# Mutations in a minibinder against a putative acetyltransferase

The binder covers a mixed surface on a putative acetyltransferase from Betaproteobacteria: a helix displaying nonpolar and acidic side chains, followed by a stretch of loop with exposed backbone groups. All structures and binding effects described here come from computation, and none is measured experimentally.

Target sequence: MSIAFETPDQHDVHMLIAELDTYLLERYPPEAVYALNIQELLQPNIQFAVARNDDGAVVGCCAVVLTPDYAEIKRMYVRPAARGTGMGRQLMGALEQTARSAGCPQMVLETGPEQPEALALYERHGFERCGPYGDYPDDPHSVFMRKALN

Starting 70-residue binder: SMEELAELFERAIRAGDFERAKELFRELLRRYREGRRRGDEAAIELFEEVMRFAHREGYSGFIYLFFRRR

Backbone model:
Amino acid sequence: MSIAFETPDQHDVHMLIAELDTYLLERYPPEAVYALNIQELLQPNIQFAVARNDDGAVVGCCAVVLTPDYAEIKRMYVRPAARGTGMGRQLMGALEQTARSAGCPQMVLETGPEQPEALALYERHGFERCGPYGDYPDDPHSVFMRKALN
Amino acid sequence: SMEELAELFERAIRAGDFERAKELFRELLRRYREGRRRGDEAAIELFEEVMRFAHREGYSGFIYLFFRRR
Repeated sequence: MSIAFETPDQHDVHMLIAELDTYLLERYPPEAVYALNIQELLQPNIQFAVARNDDGAVVGCCAVVLTPDYAEIKRMYVRPAARGTGMGRQLMGALEQTARSAGCPQMVLETGPEQPEALALYERHGFERCGPYGDYPDDPHSVFMRKALN
Repeated sequence: SMEELAELFERAIRAGDFERAKELFRELLRRYREGRRRGDEAAIELFEEVMRFAHREGYSGFIYLFFRRR
């Protein structure tokens, strides 16, 4: 299994993101889903990580949006068949290393209350719940979390 | 039928009729959620194919019509 920073503009990544969006739409109204499209993910301040299994198939992804105030995690998804292998932890580690190298004082994320596996992953990596950051509204469908990088 | 809705949705997208595509997508999503509750695998698979179509057309932007921008 491997993790590398790659372009999100690949057929198999588009299909993985379709899975993520379908998973979110099962649980939340469309108006509660905060998303970056592929073109936005290509911006220079965004690093996109792809997780591949031993056969080279795309099985997970995440992005980090680097700003002076924080590094925001977006588009985190691991296919169900690849869960329980430590891949989520490895993706988080790669993004944290990138955020630290960029000098960001903290990491932040927005997720939903009906994603217990994601919430557990973030808590195990030292994230704590917080209020909205940036220009996010205080949305009942959103859980905000942060981790200081000192 | 849900198959007919999916065909109309794909045609609306190809024709650039995004107002109609939004209406059709809302109904497709409603039927998907009903299908999930009832274990209707055909409805589930059909909606998943709609989502793959939406991402395959080279436009992550049209799915953006439904989501909040951030």

Initially, the binder's second and third helices lie against target M15 to E31, while its fourth helix and tail follow the target loop around V33 to N37. Each trial mutates the best design so far, called the template, and is compared with it.

## Trial 1: H55->Y

H55->Y appears strongly detrimental to predicted binding. In the binder's third helix, H55 rests on target I17, A18 and D21 and hydrogen bonds to D21. The variant has no reliable binding pose, but the larger ring may fit this site poorly. The template is unchanged.

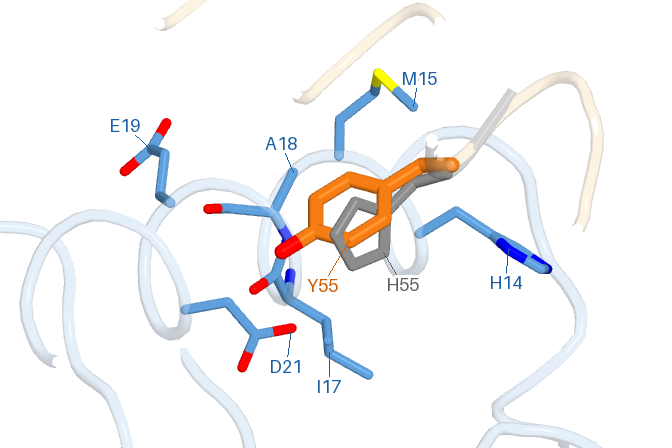
H55->Y overlaid on the template's pose near target I17, A18 and D21, with the old side chain gray, the new one orange and target residues blue. In every panel, a dashed line is a polar contact in that particular model; the text follows the consensus of the predictions, so the two can differ.

## Trial 2: M51->R

The predicted affinity class for M51->R is severely compromised. One turn from H55, binder M51 lies against target D21, T22 and L25. The variant cannot be placed with confidence. Arginine could in principle pair with D21, but burying its charge beside L25 probably costs more. Methionine stays.

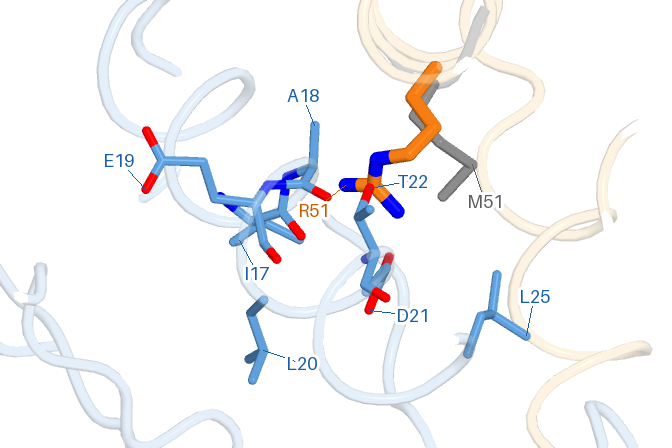
M51->R overlaid on the template's pose near target D21, T22 and L25.

## Trial 3: E57->D

Benchmarked against the template, E57->D ranks higher for predicted binding. Binder E57, in the third helix, has no persistent target contact, and the shorter aspartate sits near target D9, a like charge that does not explain the gain. Binder R70 does acquire a backbone hydrogen bond with target A35, so the benefit may be indirect. This variant becomes the template.

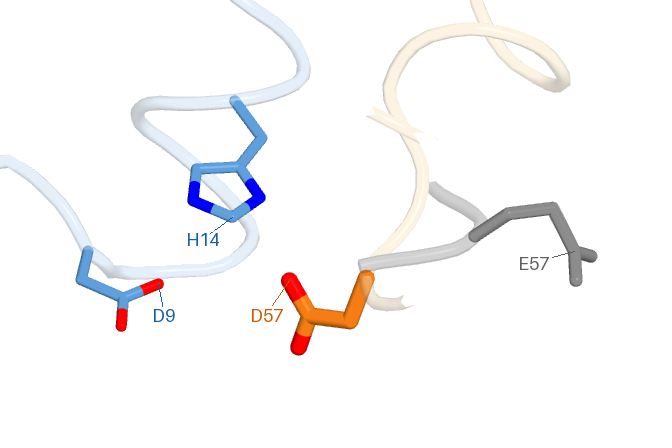
E57->D near target D9 and H14, with the previous binder overlaid on the new pose.

## Trial 4: Y64->F

Y64->F appears largely inconsequential for predicted binding. Either ring, projecting from the binder's fourth helix, contacts target A35, L36 and N37, suggesting that the hydroxyl adds little. The template keeps tyrosine.

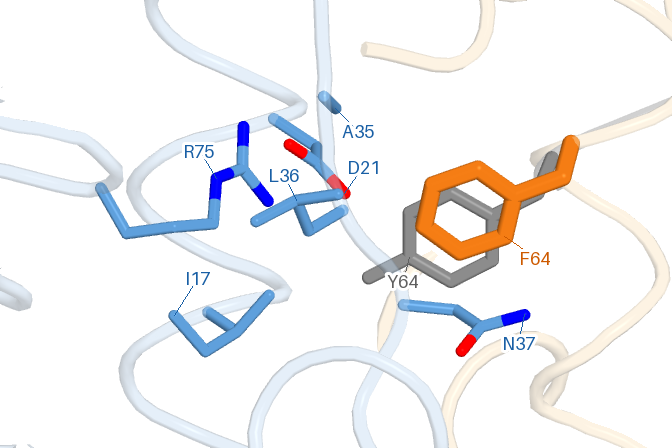
Y64->F beside target A35, L36 and N37.

## Trial 5: F67->M

The predicted affinity class for F67->M is compromised. Both side chains reach from the binder's tail to target D21, L25, P30 and V33. Binder R70 gains a hydrogen bond to target Y136, but binder F66 leaves target P30. A rigid ring probably fills this mostly nonpolar site better than a flexible chain, and F67 is retained.

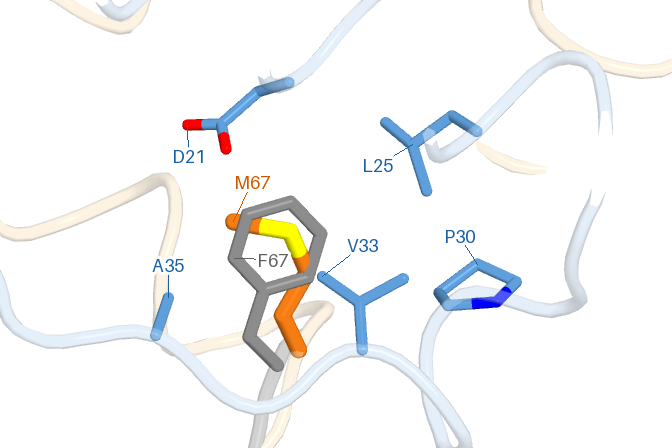
F67->M among target D21, L25, P30 and V33.

## Trial 6: H55->Y

Benchmarked against the template, which now carries D57, H55->Y ranks far lower for predicted binding. Tyrosine keeps histidine's packing and its hydrogen bond to target D21, but loses a backbone hydrogen bond to target H14. Binder Y64 gains hydrogen bonds to target D21 and R75, while binder F25 leaves target L25 and binder R70 loses its bond to target A35. The larger ring apparently shifts the wider interface, and histidine stays.

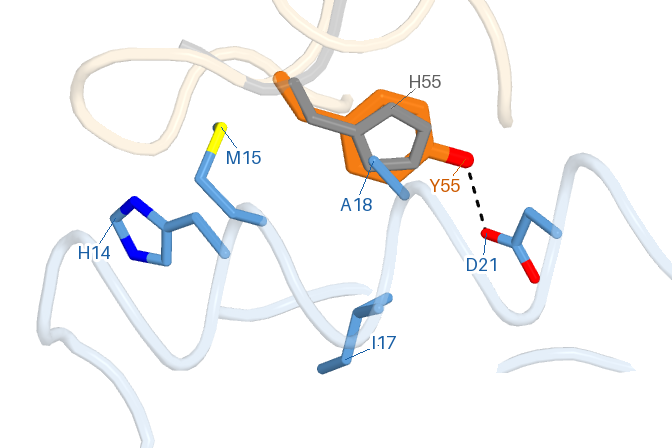
H55->Y beside target H14, I17, A18 and D21.

## Trial 7: F47->Y

F47->Y appears strongly detrimental to predicted binding. This third-helix position touches target T22 with either ring, so the contacts do not explain the loss. The added hydroxyl may be difficult to bury. The template keeps phenylalanine.

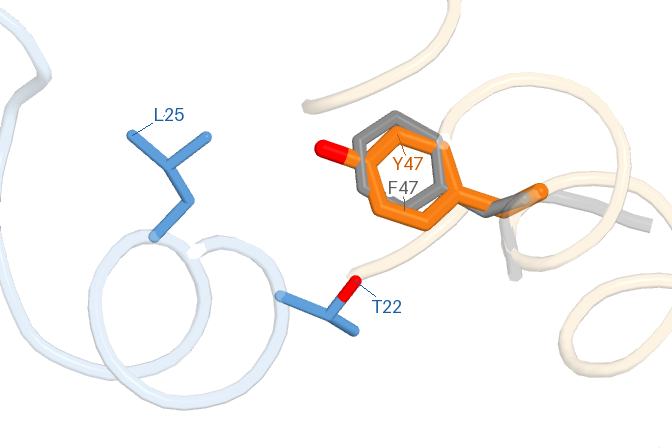
F47->Y near target T22 and L25.

## Trial 8: I44->V/A54->L/Y64->F

The predicted affinity class for I44->V/A54->L/Y64->F is improved. Positions 44 and 54, in the binder's third helix, make no lasting target contact before or after. F64 adds target E40 to its contacts with A35, L36 and N37. Binder F47 gains target L25, while binder M51 loses target T22.

Since Y64->F alone has little predicted effect, the gain probably involves one or both of the other mutations, perhaps through packing within the binder. All three enter the template.

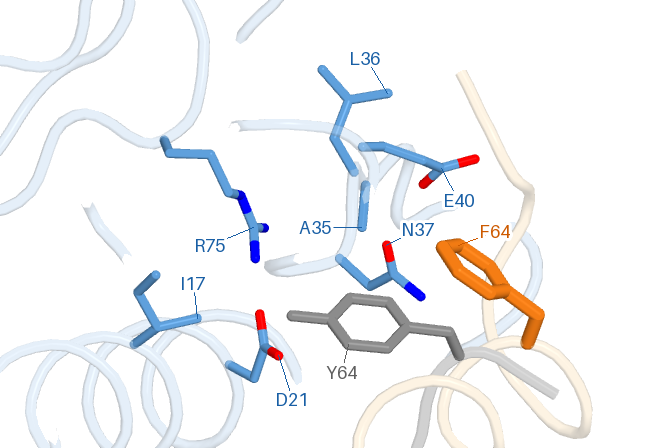
Y64->F beside target A35, L36, N37 and E40.

## Trial 9: R33->Y/R36->A/R52->Q

Benchmarked against the template, R33->Y/R36->A/R52->Q ranks far lower for predicted binding. In the binder's second helix, R33 hydrogen bonds to the backbone of target L25 and Y28, and R36 forms a salt bridge with target E26. In the third, R52 rests on target M15. The variant lacks a dependable pose. Removing three positive charges opposite an acidic surface is a plausible cause, though no single mutation can be blamed. None is kept.

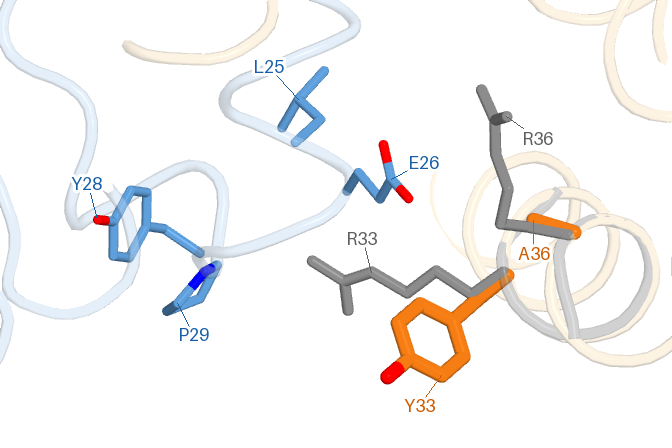
R33->Y/R36->A overlaid on the template's pose near target L25, E26 and Y28.

## Trial 10: F64->R

F64->R appears strongly detrimental to predicted binding. Arginine trades the ring's packing on target A35, L36, N37 and E40 for a hydrogen bond to the A35 backbone and a salt bridge with E40. Binder R70 also loses its bonds to target A35, K74 and D135. The new polar contacts seem a poor exchange for aromatic packing and an anchored tail, and F64 remains.

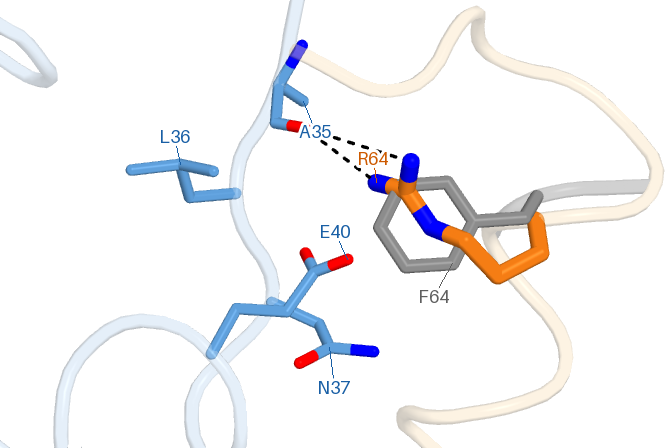
F64->R beside target A35, L36, N37 and E40.

## Trial 11: I63->L

The predicted affinity class for I63->L is improved. In the binder's fourth helix, I63 contacts target N37, whereas leucine only grazes target D21. Binder M51 regains target T22, and binder F47 loses target L25. These exchanges offer no clear explanation, although leucine generally suits a helix better than isoleucine does. L63 joins the template.

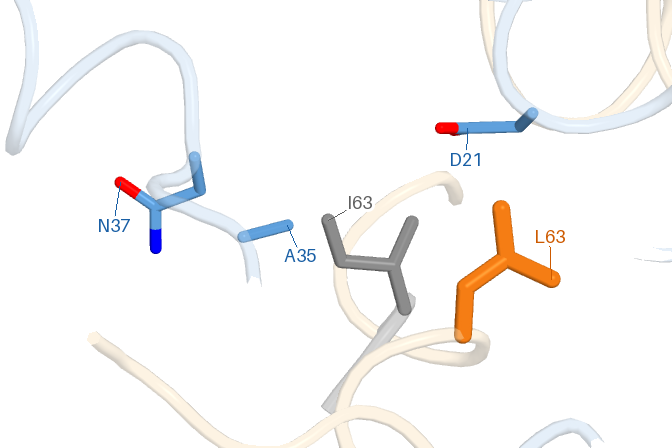
I63->L near target D21, A35 and N37.

## Trial 12: R33->L/F64->D/R69->Y

Benchmarked against the template, R33->L/F64->D/R69->Y ranks far lower for predicted binding. The mutations remove the donor to the target L25 and Y28 backbone, the ring on target A35 to N37, and the tail arginine paired with target E40. No trustworthy pose emerges, and any of these losses could contribute. The template stands.

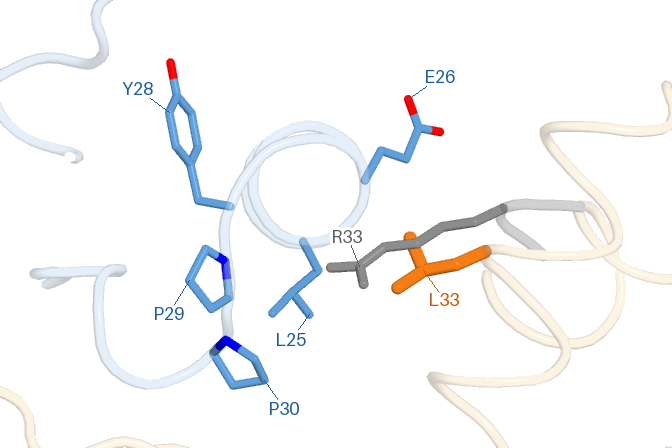
R33->L near target L25, E26 and Y28.

## Trial 13: E7->R/F64->Y/F67->L

E7->R/F64->Y/F67->L appears strongly detrimental to predicted binding. Position 7, in the binder's first helix, makes no stable target contact as either residue. Y64 loses target L36, and L67 keeps target P30 and V33 but no longer reaches D21 or L25. The salt bridge from binder R26 to target E31 also disappears. An underfilled site at position 67 would agree with the methionine result, but its effect is not isolated here. No mutation is carried forward.

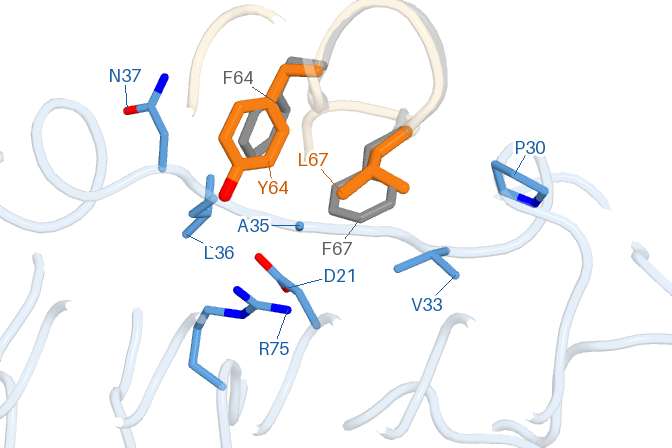
F64->Y/F67->L near target D21, P30, V33, A35, L36 and N37.

## Trial 14: R26->Y/L63->K/R68->I

The predicted affinity class for R26->Y/L63->K/R68->I is severely compromised. In the template, second-helix R26 pairs with target E31, L63 has marginal contact with target D21, and tail residue R68 hydrogen bonds to target E31, V33, Y34 and A35. The variant's placement is uncertain. Losing two arginines near E31 may matter, as may the charge introduced at position 63. The template is unchanged.

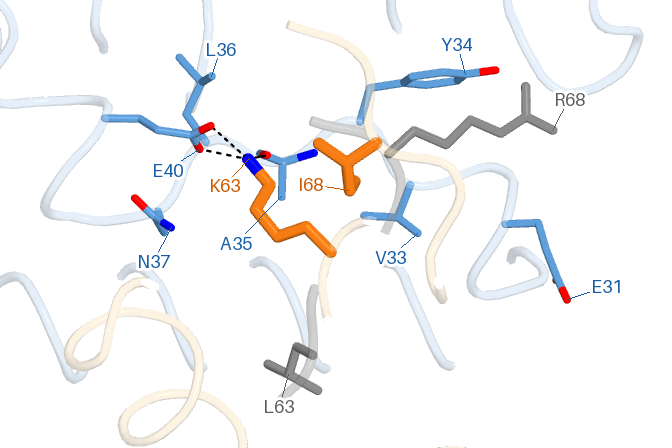
L63->K/R68->I near target E31, V33, Y34, A35 and N37.

## Trial 15: R68->K

Benchmarked against the template, R68->K ranks about equally for predicted binding. Lysine preserves the hydrogen bonds to the backbone of target E31, V33 and A35, along with packing on Y34. It exchanges a hydrogen bond to Y34 for a salt bridge with target D139. Either long, basic side chain seems adequate, and the template keeps arginine.

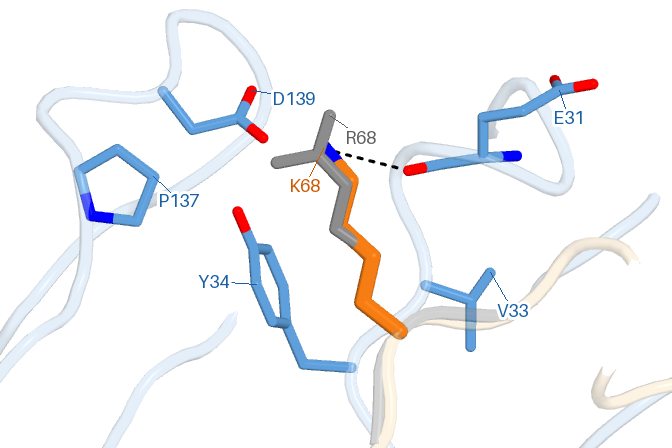
R68->K near target E31, V33, Y34 and D139.

## Trial 16: H55->L

H55->L appears strongly detrimental to predicted binding. Leucine could cover target I17 and A18, but its side chain cannot hydrogen bond to D21, and no convincing pose results. Tyrosine keeps that bond and also fares poorly, so the site probably selects for both shape and polarity. H55 is retained.

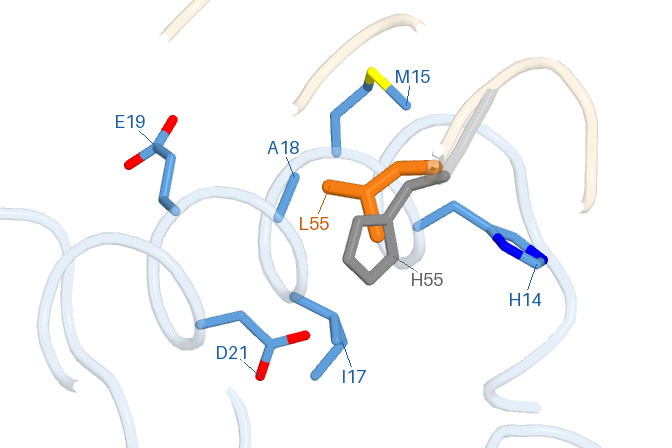
H55->L overlaid on the template's pose near target I17, A18 and D21.

## Trial 17: R33->S/R69->M/R70->H

The predicted affinity class for R33->S/R69->M/R70->H is severely compromised. Binder S33 no longer reaches the backbone of target L25 and Y28, and M69 touches target E40 without a salt bridge. H70 still lies against target Y34 and Y136, but loses the backbone bonds to A35 and K74 and the salt bridge with D135. The combined loss of polar anchors likely explains the decline, and the template stands.

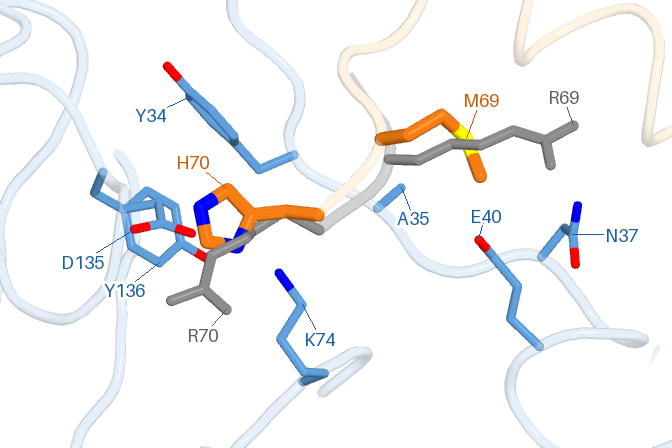
R69->M/R70->H near target Y34, A35, E40, K74, D135 and Y136.

## The final design and the target's preferences

The best design comes from trial 11 and carries I44->V/A54->L/E57->D/I63->L/Y64->F. Its modelled interface is confident, and its predicted binding is far better than that of the starting binder.

Final sequence: SMEELAELFERAIRAGDFERAKELFRELLRRYREGRRRGDEAAVELFEEVMRFLHRDGYSGFLFLFFRRR

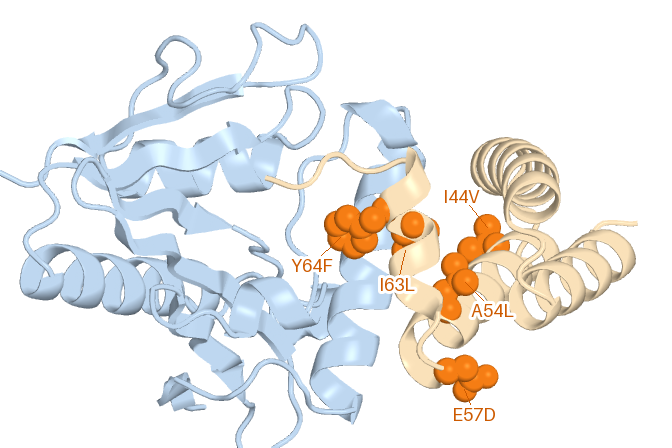
The final complex, with the target pale blue, the binder pale orange and side chains that differ from the start shown as orange spheres.

Against the target helix, the predictions favor histidine at binder position 55, bonded to target D21, and nonpolar side chains around target T22 and L25, notably binder F47 and M51. Against the target loop, they favor phenylalanine at binder position 67 and an aromatic ring at 64. The improvements come with conservative or nonpolar mutations, mostly at positions with little direct contact.

The predictions also favor a basic rim. Binder R26, R36, R69 and R70 pair with target E31, E26, E40 and D135, respectively, binder R33 bonds to target backbone, and position 68 accepts arginine or lysine. Apart from that last exchange, these arginines are tested only in combinations, so their individual importance is uncertain.

The predictions argue against stripping several of these positive charges, placing arginine at the packing positions 51 and 64, adding a hydroxyl at 47, exchanging the ring at 67 for a flexible chain, or replacing H55 with tyrosine or leucine.